The target is a bacterial 5-hydroxyisourate hydrolase: MISTHVLDVSIGRPAPGMRVTASRVEDTRRSTIAADVTDSEGRVRELVPDMALVGGGVFELTFETGTYFSARGVTHFHPRVTVTIEVADPSQHYHVPVLVSPFGYTTYRGS

The starting binder is a nanobody of 113 residues: QVQLVESGGGLVQPGRSLRLSCAASGYNFSRAGRAWYRQAPGKQRELVASIFAGDFTEYADSVKGRFTISRDNGKNTVYLQMNSLKPEDTAVYYCNVPSPKYWGQGTQVTVSS

Modelled complex:
Amino acid sequence: MISTHVLDVSIGRPAPGMRVTASRVEDTRRSTIAADVTDSEGRVRELVPDMALVGGGVFELTFETGTYFSARGVTHFHPRVTVTIEVADPSQHYHVPVLVSPFGYTTYRGS
Amino acid sequence: QVQLVESGGGLVQPGRSLRLSCAASGYNFSRAGRAWYRQAPGKQRELVASIFAGDFTEYADSVKGRFTISRDNGKNTVYLQMNSLKPEDTAVYYCNVPSPKYWGQGTQVTVSS
């Protein structure tokens, strides 16, 4: 299962209402397999369910950060942020937090 | 076992509407992606529409503004509302789960005078 949490570090608060998509990557092909919106706490608690991870592999998580900042009238650099992860064991929980600001971001594997 | 069953195909005149249904069983797909593909004779199967959690939808350019994908999670069912049908929409329409990959058996849609 893949989950995420988005914090807007420019204001020190969660980033609610952000669109997040997950795509499976095979060779040069990407196919979207899941999408959701961050809740009032900036979370997508189950972005990719266990069944959708079967077979593991490489996934891209795309965060529509530009739309988020545009809706707030904030000048920003990234139209969106894409995070590539590898799922070696599809039975594990993969939490992928993103700390976002108008001109930068940080991501890591959380818990 | 997972099964996807399409229904609602048929023969219609140009400009008319049809609604396709895809009932799923064997798993709850309320959080998973669901999609419709179509295949015309002699052509490759092509994506028509997708729907995900959070009400995200994607459409092929050729159907934008005419087709609407929707779901009823209580019935584990996805729908394709097809308005303003054209002869070039004639195809077998397949229900799909992108990951893990499942396909329905298909339903024929024929648009002709």

The site centers on the target's strand from Thr32 to Val37. Around it lie the target's Arg19, Arg24 and Arg29 on strands, Glu46 and Pro49 in a loop, and Met51 and Ala52 in a helix. Numbering runs sequentially along each chain and follows no antibody scheme. All structures and outcomes here come from computational prediction, and real binding may differ.

Each variant is built on the best design so far, called the template, and compared with it.

Is binding predicted to be lost with F29L and F52L? Yes, it declines sharply. In the template, Phe29 in CDR1 rests against the target's Met51, while Phe52 in CDR2 covers the target's strand from Thr32 to Ala35. The variant has no reliable bound position. Leucine is hydrophobic too, but may lack the breadth of an aromatic ring at one or both sites.

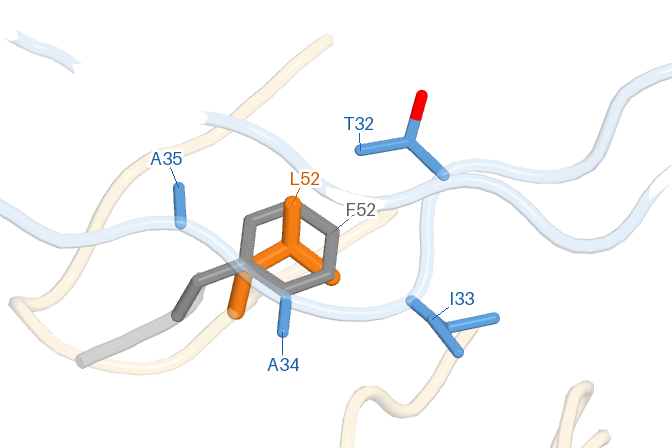
F52L beside target Thr32 to Ala35, with the old side chain in gray, the new one in orange and target residues in blue. The close-ups each come from a single predicted structure, whose polar contacts are dashed; the description keeps to bonds found in a majority of the models.

Do G33I and P100Q reduce predicted binding to the target? Yes, they reduce it greatly. The binder's Gly33 only grazes target Ile33, and Pro100 in CDR3 lies against target Met51. With both replaced, no convincing complex emerges. Isoleucine may crowd a tight spot, or glutamine may loosen a loop that proline holds in shape.

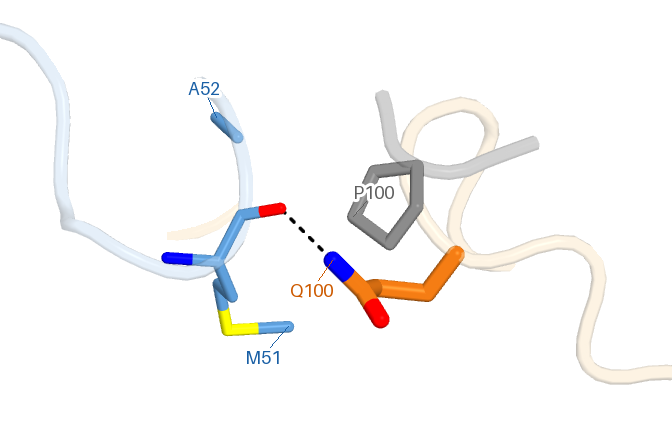
P100Q with target Met51 and Ala52.

Are A53V and S99N likely to harm binding? Yes, they are likely very harmful. The binder's Ala53 makes a backbone-to-backbone hydrogen bond with target Ala35. Its Ser99 hydrogen-bonds to the target's Arg24 and Ala52 backbone while nestling against that chain's Ile33 and Ala52. The variant cannot be placed with confidence, and either larger side chain could be upsetting this geometry.

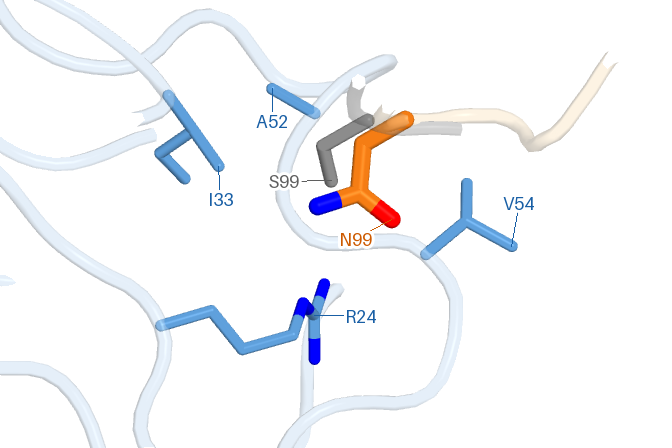
S99N among target Arg24, Ile33, Ala52 and Val54.

What's the likely effect of F29I with A53Y? Likely a large loss in binding. Isoleucine replaces the ring that meets target Met51, and tyrosine adds bulk where the binder's backbone bonds to target Ala35. Such a close approach may leave little room for a ring, but without a dependable model of the complex, neither mutation can be singled out.

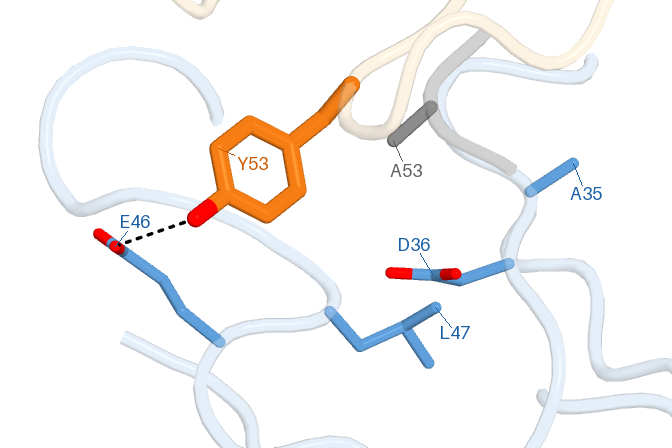
A53Y with target Ala35, Asp36, Glu46 and Leu47.

Do R31Y and A53L reduce the binder's predicted affinity for the target? Yes, they reduce it steeply. The binder's Arg31 forms salt bridges with target Asp36 and Glu46 and hydrogen-bonds to the latter's backbone. Tyrosine has no positive charge to offer these acids, and the variant finds no clear position. Leucine may contribute too, since all three variants with a larger residue at binder position 53 fare badly.

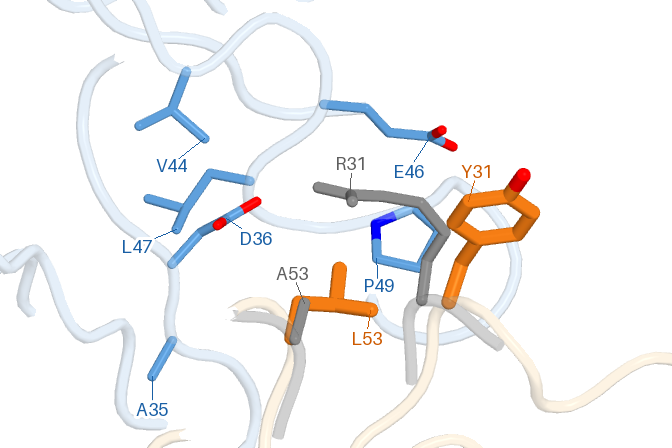
R31Y and A53L laid onto the template's pose, near target Ala35, Asp36, Glu46 and Pro49.

Is binding predicted to be lost with G54S and K101E? No, it improves. The binder's Gly54 hardly meets the strand, whereas Ser54 hydrogen-bonds to the backbone of target Ala35 and sits against target Asp36. In CDR3, Lys101 has no steady partner, but Glu101 forms a salt bridge with target Arg29. Elsewhere, binder Ala32 gains contact with target Met51, and binder Phe56 loses contact with target Arg19. Either new polar interaction could explain the gain, and both mutations enter the template.

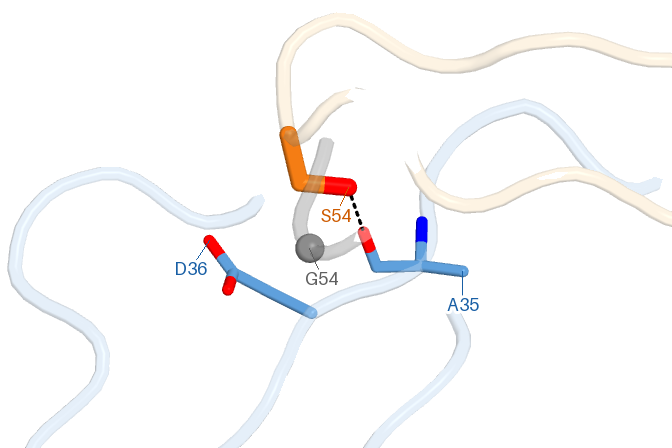
G54S beside target Ala35 and Asp36.

Do S54Y and F56D reduce predicted binding to the target? Yes, by a wide margin. The binder's Tyr54 still touches target Asp36 but lacks serine's hydrogen bond. Its Asp56 gains a salt bridge with target Arg19 while giving up phenylalanine's packing on target Ala35, Asp36 and Val37. Binder Ala32 also leaves target Met51. The new charge pair apparently cannot repay these losses.

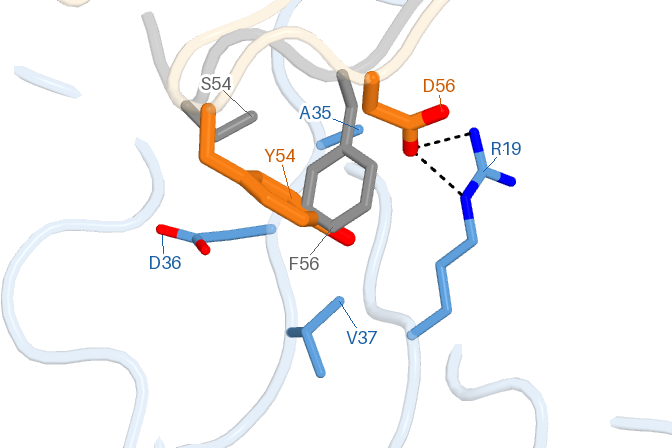
F56D and S54Y with target Arg19, Ala35, Asp36 and Val37.

Are Y27A and A32L likely to harm binding? No, they are likely beneficial. Shortening the binder's Tyr27 to alanine removes most of its contact with target Met51. Meanwhile, binder Leu32 reaches both Met51 and Ala52 of the target, where alanine reaches only the methionine, and binder Ser99 stops packing against target Ala52. The tyrosine thus seems dispensable when position 32 covers this hydrophobic patch, though either mutation may supply the gain. Both are carried forward.

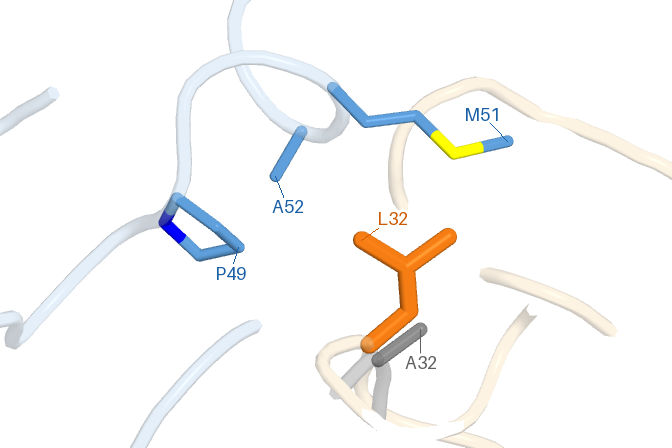
A32L with target Pro49, Met51 and Ala52.

What's the likely effect of F56D with P98L? Likely a large loss in binding. The binder's Asp56 again trades packing along the strand for a salt bridge with target Arg19. Its Leu98 lies against target Ile33, which proline only brushes, and its Ser99 regains packing on target Ala52. Two poor variants now share F56D, suggesting that this position needs a nonpolar side chain, although neither isolates the mutation.

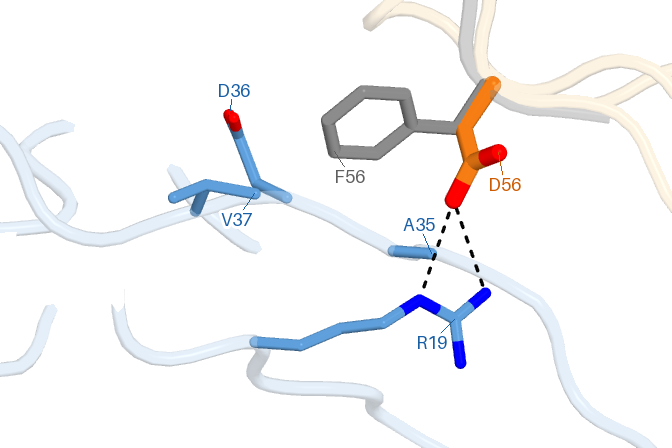
F56D beside target Arg19 and Ala35 to Val37.

Do R31G and S99K reduce the binder's predicted affinity for the target? Yes, they reduce it severely. In the current template, Arg31 pairs with target Glu46 and leans on target Pro49, and glycine has no side chain for either job. Lysine at binder position 99 would put a positive charge near target Arg24, serine's hydrogen-bond partner. Either change could explain why no trustworthy complex is found.

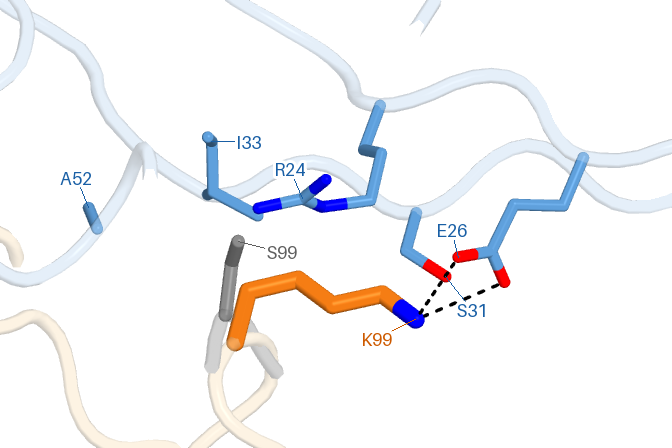
S99K among target Arg24, Glu26, Ser31, Ile33 and Ala52.

Is binding predicted to be lost with L32M and G33D? Yes, it falls heavily, and the binder's placement becomes uncertain. Methionine could in principle keep leucine's hydrophobic contact with target Met51 and Ala52. Aspartate looks the more disruptive change, adding bulk and charge where glycine skims the target's nonpolar Ile33, but that is an inference from chemistry.

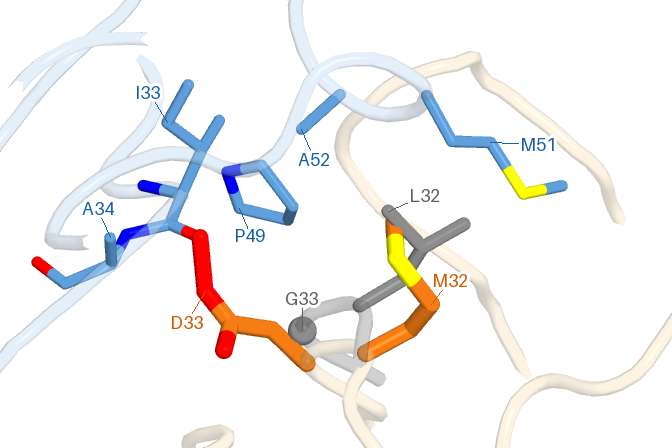
L32M and G33D with target Ile33, Ala34, Pro49, Met51 and Ala52.

Do R31F and S99K reduce predicted binding to the target? Yes, they reduce it greatly. Phenylalanine keeps bulk at binder position 31 but cannot form the salt bridge with target Glu46, and lysine again replaces the serine beside target Arg24. No reliable bound arrangement appears. Because S99K accompanies both R31G and R31F, the cost of losing arginine cannot be separated from that of adding lysine.

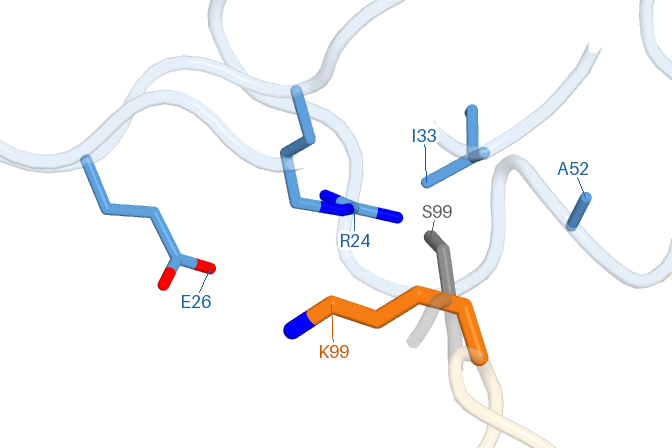
S99K with target Arg24, Glu26, Ile33 and Ala52.

Are R31K and P98F likely to harm binding? Yes, they are likely very harmful. The binder's Lys31 keeps contact with target Pro49 but loses the salt bridge to target Glu46, suggesting that arginine's reach or shape matters as well as its charge. Its Phe98, like proline, scarcely touches the strand. Elsewhere, binder Ser54 loses its hydrogen bond, and binder Glu101 parts from both its partner, target Arg29, and the like-charged target Glu26.

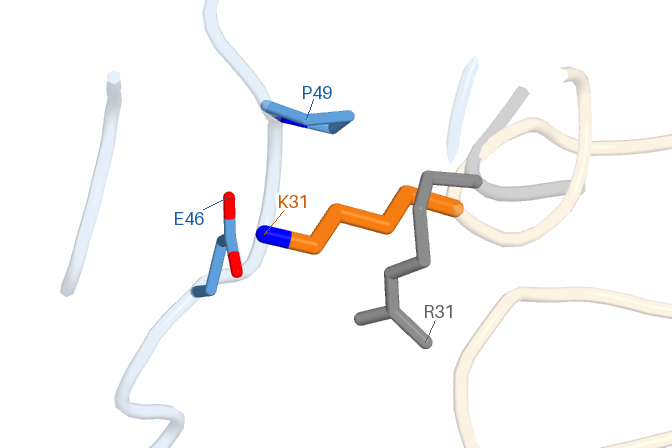
R31K beside target Glu46 and Pro49.

What's the likely effect of F56G with P100S? Likely a large loss in binding. The mutations remove the ring that covers target Ala35 to Val37 and the proline that meets target Met51, and the variant has no well-defined position. Lost hydrophobic surface and more flexible loops are both plausible causes.

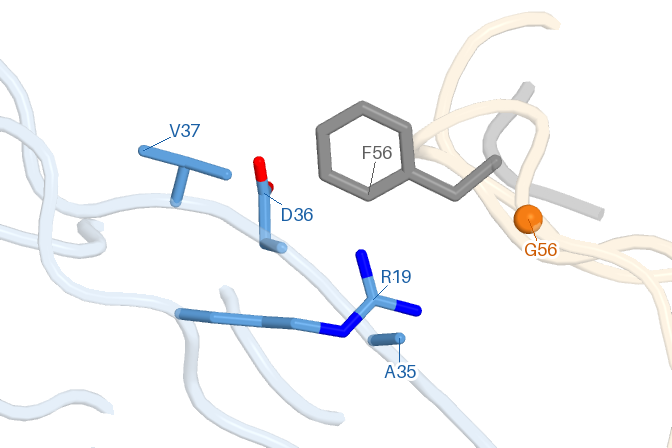
F56G with target Arg19, Ala35, Asp36 and Val37.

Do F56L and S99Y reduce the binder's predicted affinity for the target? No, they leave it about as it is. The binder's Leu56 covers the same target residues as phenylalanine, so an aromatic ring seems unnecessary there. Its Tyr99 exchanges serine's contacts for packing on target Arg24, Ala52 and Val54, plus a hydrogen bond to that valine's backbone. Binder Phe29 loses target Met51, while binder Glu101 is no longer close to the like charge of target Glu26. Gains and losses may cancel, and the template is unchanged.

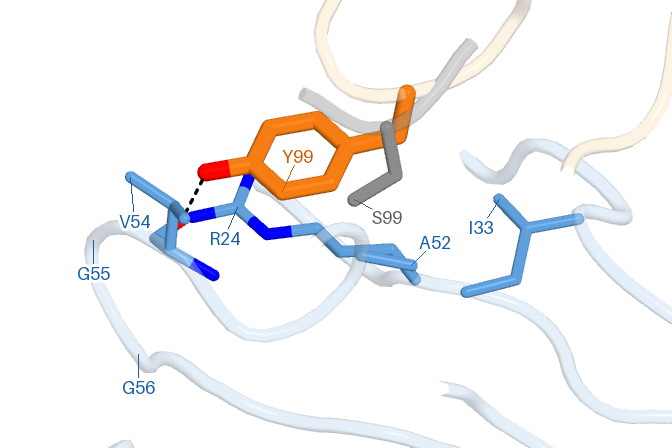
S99Y among target Arg24, Ile33, Ala52 and Val54.

Is binding predicted to be lost with L32V and F56I? No, it improves. The binder's Val32 keeps target Met51 but releases target Ala52, against which binder Ser99 packs once more. Its Ile56 holds target Ala35 and Asp36 but no longer reaches target Val37. The contacts do not clearly explain the gain, though compact, branched side chains may fit with less strain. Both mutations join the template.

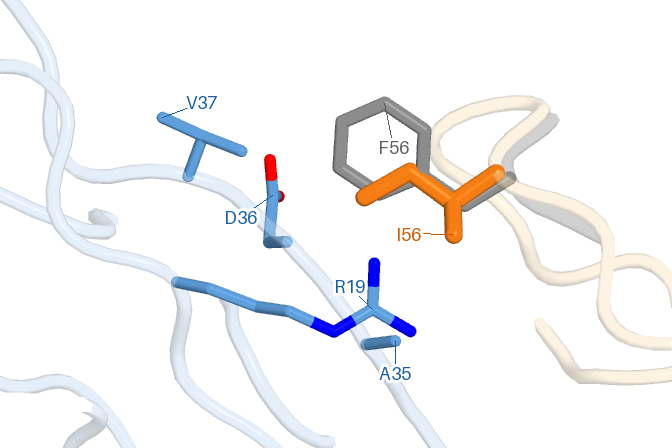
F56I beside target Arg19 and Ala35 to Val37.

Do F52I and S54D reduce predicted binding to the target? Yes, they reduce it sharply. The binder's Ile52 misses target Ile33, and its Asp54 has no steady contact, perhaps being repelled by target Asp36. Binder Ile56 also loses that aspartate, and a salt bridge between binder Glu58 and target Arg19 breaks. Binder Arg31 moves its salt bridge from target Glu46 to Asp36 and bonds to the glutamate's backbone, while binder Gly33 gains a backbone hydrogen bond with target Ile33. These new contacts evidently do not compensate.

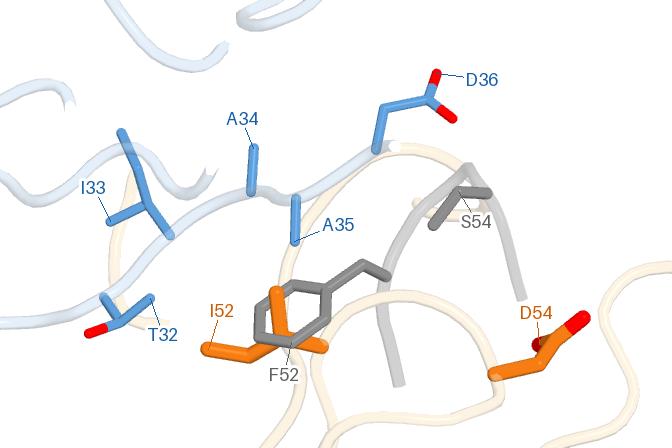
F52I and S54D along target Thr32 to Asp36.

Are E58Q and E101Q likely to harm binding? Yes, they are likely very harmful. The binder's Glu58 and Glu101 pair with target Arg19 and Arg29, respectively. Glutamine keeps nearly the same shape without the charge, and the variant cannot be positioned reliably. This suggests that at least one of these salt bridges matters.

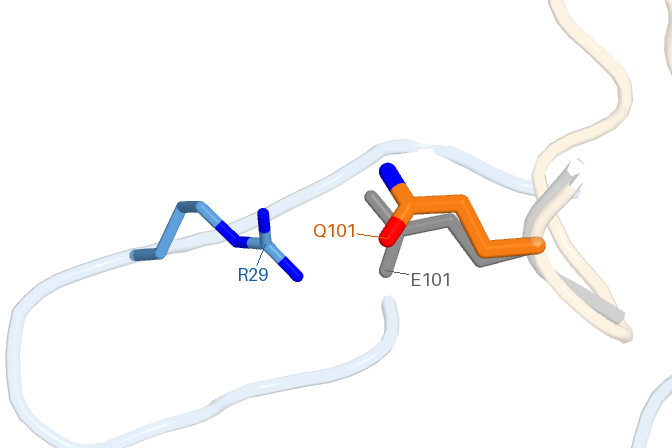
E101Q laid onto the template's pose, beside target Arg29.

What's the likely effect of F52P with P98F? Likely a large loss in binding, with no credible complex to inspect. Proline removes the ring spanning target Thr32 to Ala35 and may distort the CDR2 backbone. The binder's Pro98 makes little contact, yet every variant replacing it does poorly, so it may help shape CDR3.

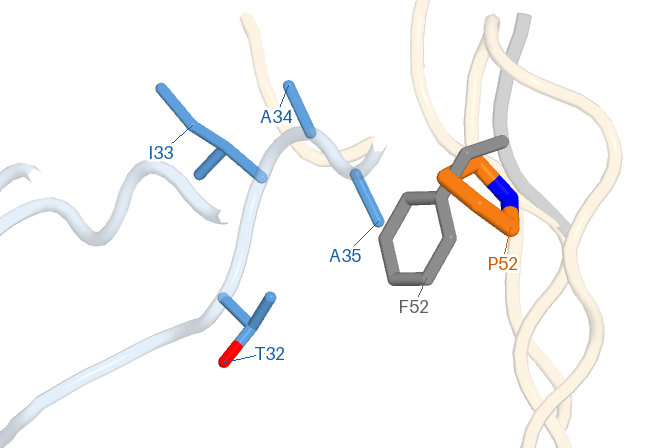
F52P laid onto the template's pose, with target Thr32 to Ala35.

The best design overall is the template that emerges from L32V and F56I: QVQLVESGGGLVQPGRSLRLSCAASGANFSRVGRAWYRQAPGKQRELVASIFASDITEYADSVKGRFTISRDNGKNTVYLQMNSLKPEDTAVYYCNVPSPEYWGQGTQVTVSS

It differs from the start by Y27A, A32V, G54S, F56I and K101E. Its predicted binding is far better, and its interface is modelled with confidence.

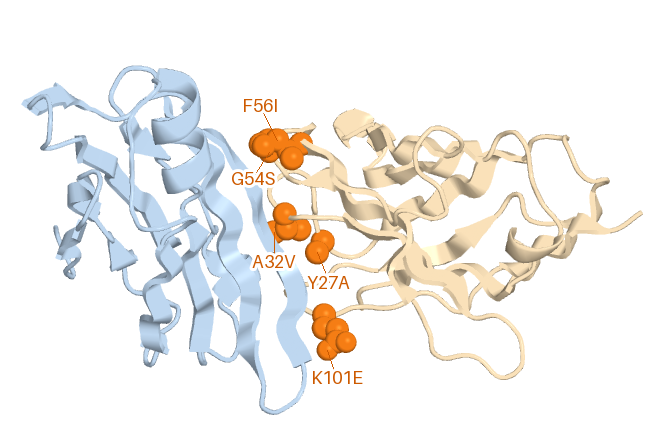
The final complex, with the target in pale blue, the binder in pale orange and side chains that differ from the start as orange spheres.

Against this target, the predictions favor hydrophobic cover of the strand and helix, flanked by complementary charges. Along the target's Thr32 to Asp36, they favor a binder with phenylalanine at 52, a small hydrogen-bonding serine at 54 and a nonpolar residue such as isoleucine at 56. Target Met51 is served by the binder's Phe29, Pro100 and a modest hydrophobic residue such as valine at 32, with no need for a ring at 27. The binder's Arg31, Glu58 and Glu101 match the target's Glu46, Arg19 and Arg29, respectively. Serine at binder position 99 links target Arg24 and Ala52, and tyrosine is tolerated there alongside F56L.

The predictions disfavor binders that replace Arg31, Phe52 or the CDR3 prolines, enlarge Gly33 or Ala53, or neutralize both glutamates. They also disfavor aspartate or tyrosine at 54, aspartate or glycine at 56, and lysine or asparagine at 99. Since the mutations all come in pairs, each of these preferences is an inference. Taken together, the predictions favor adding polar contacts where a position has little to lose, while keeping the strand and helix covered.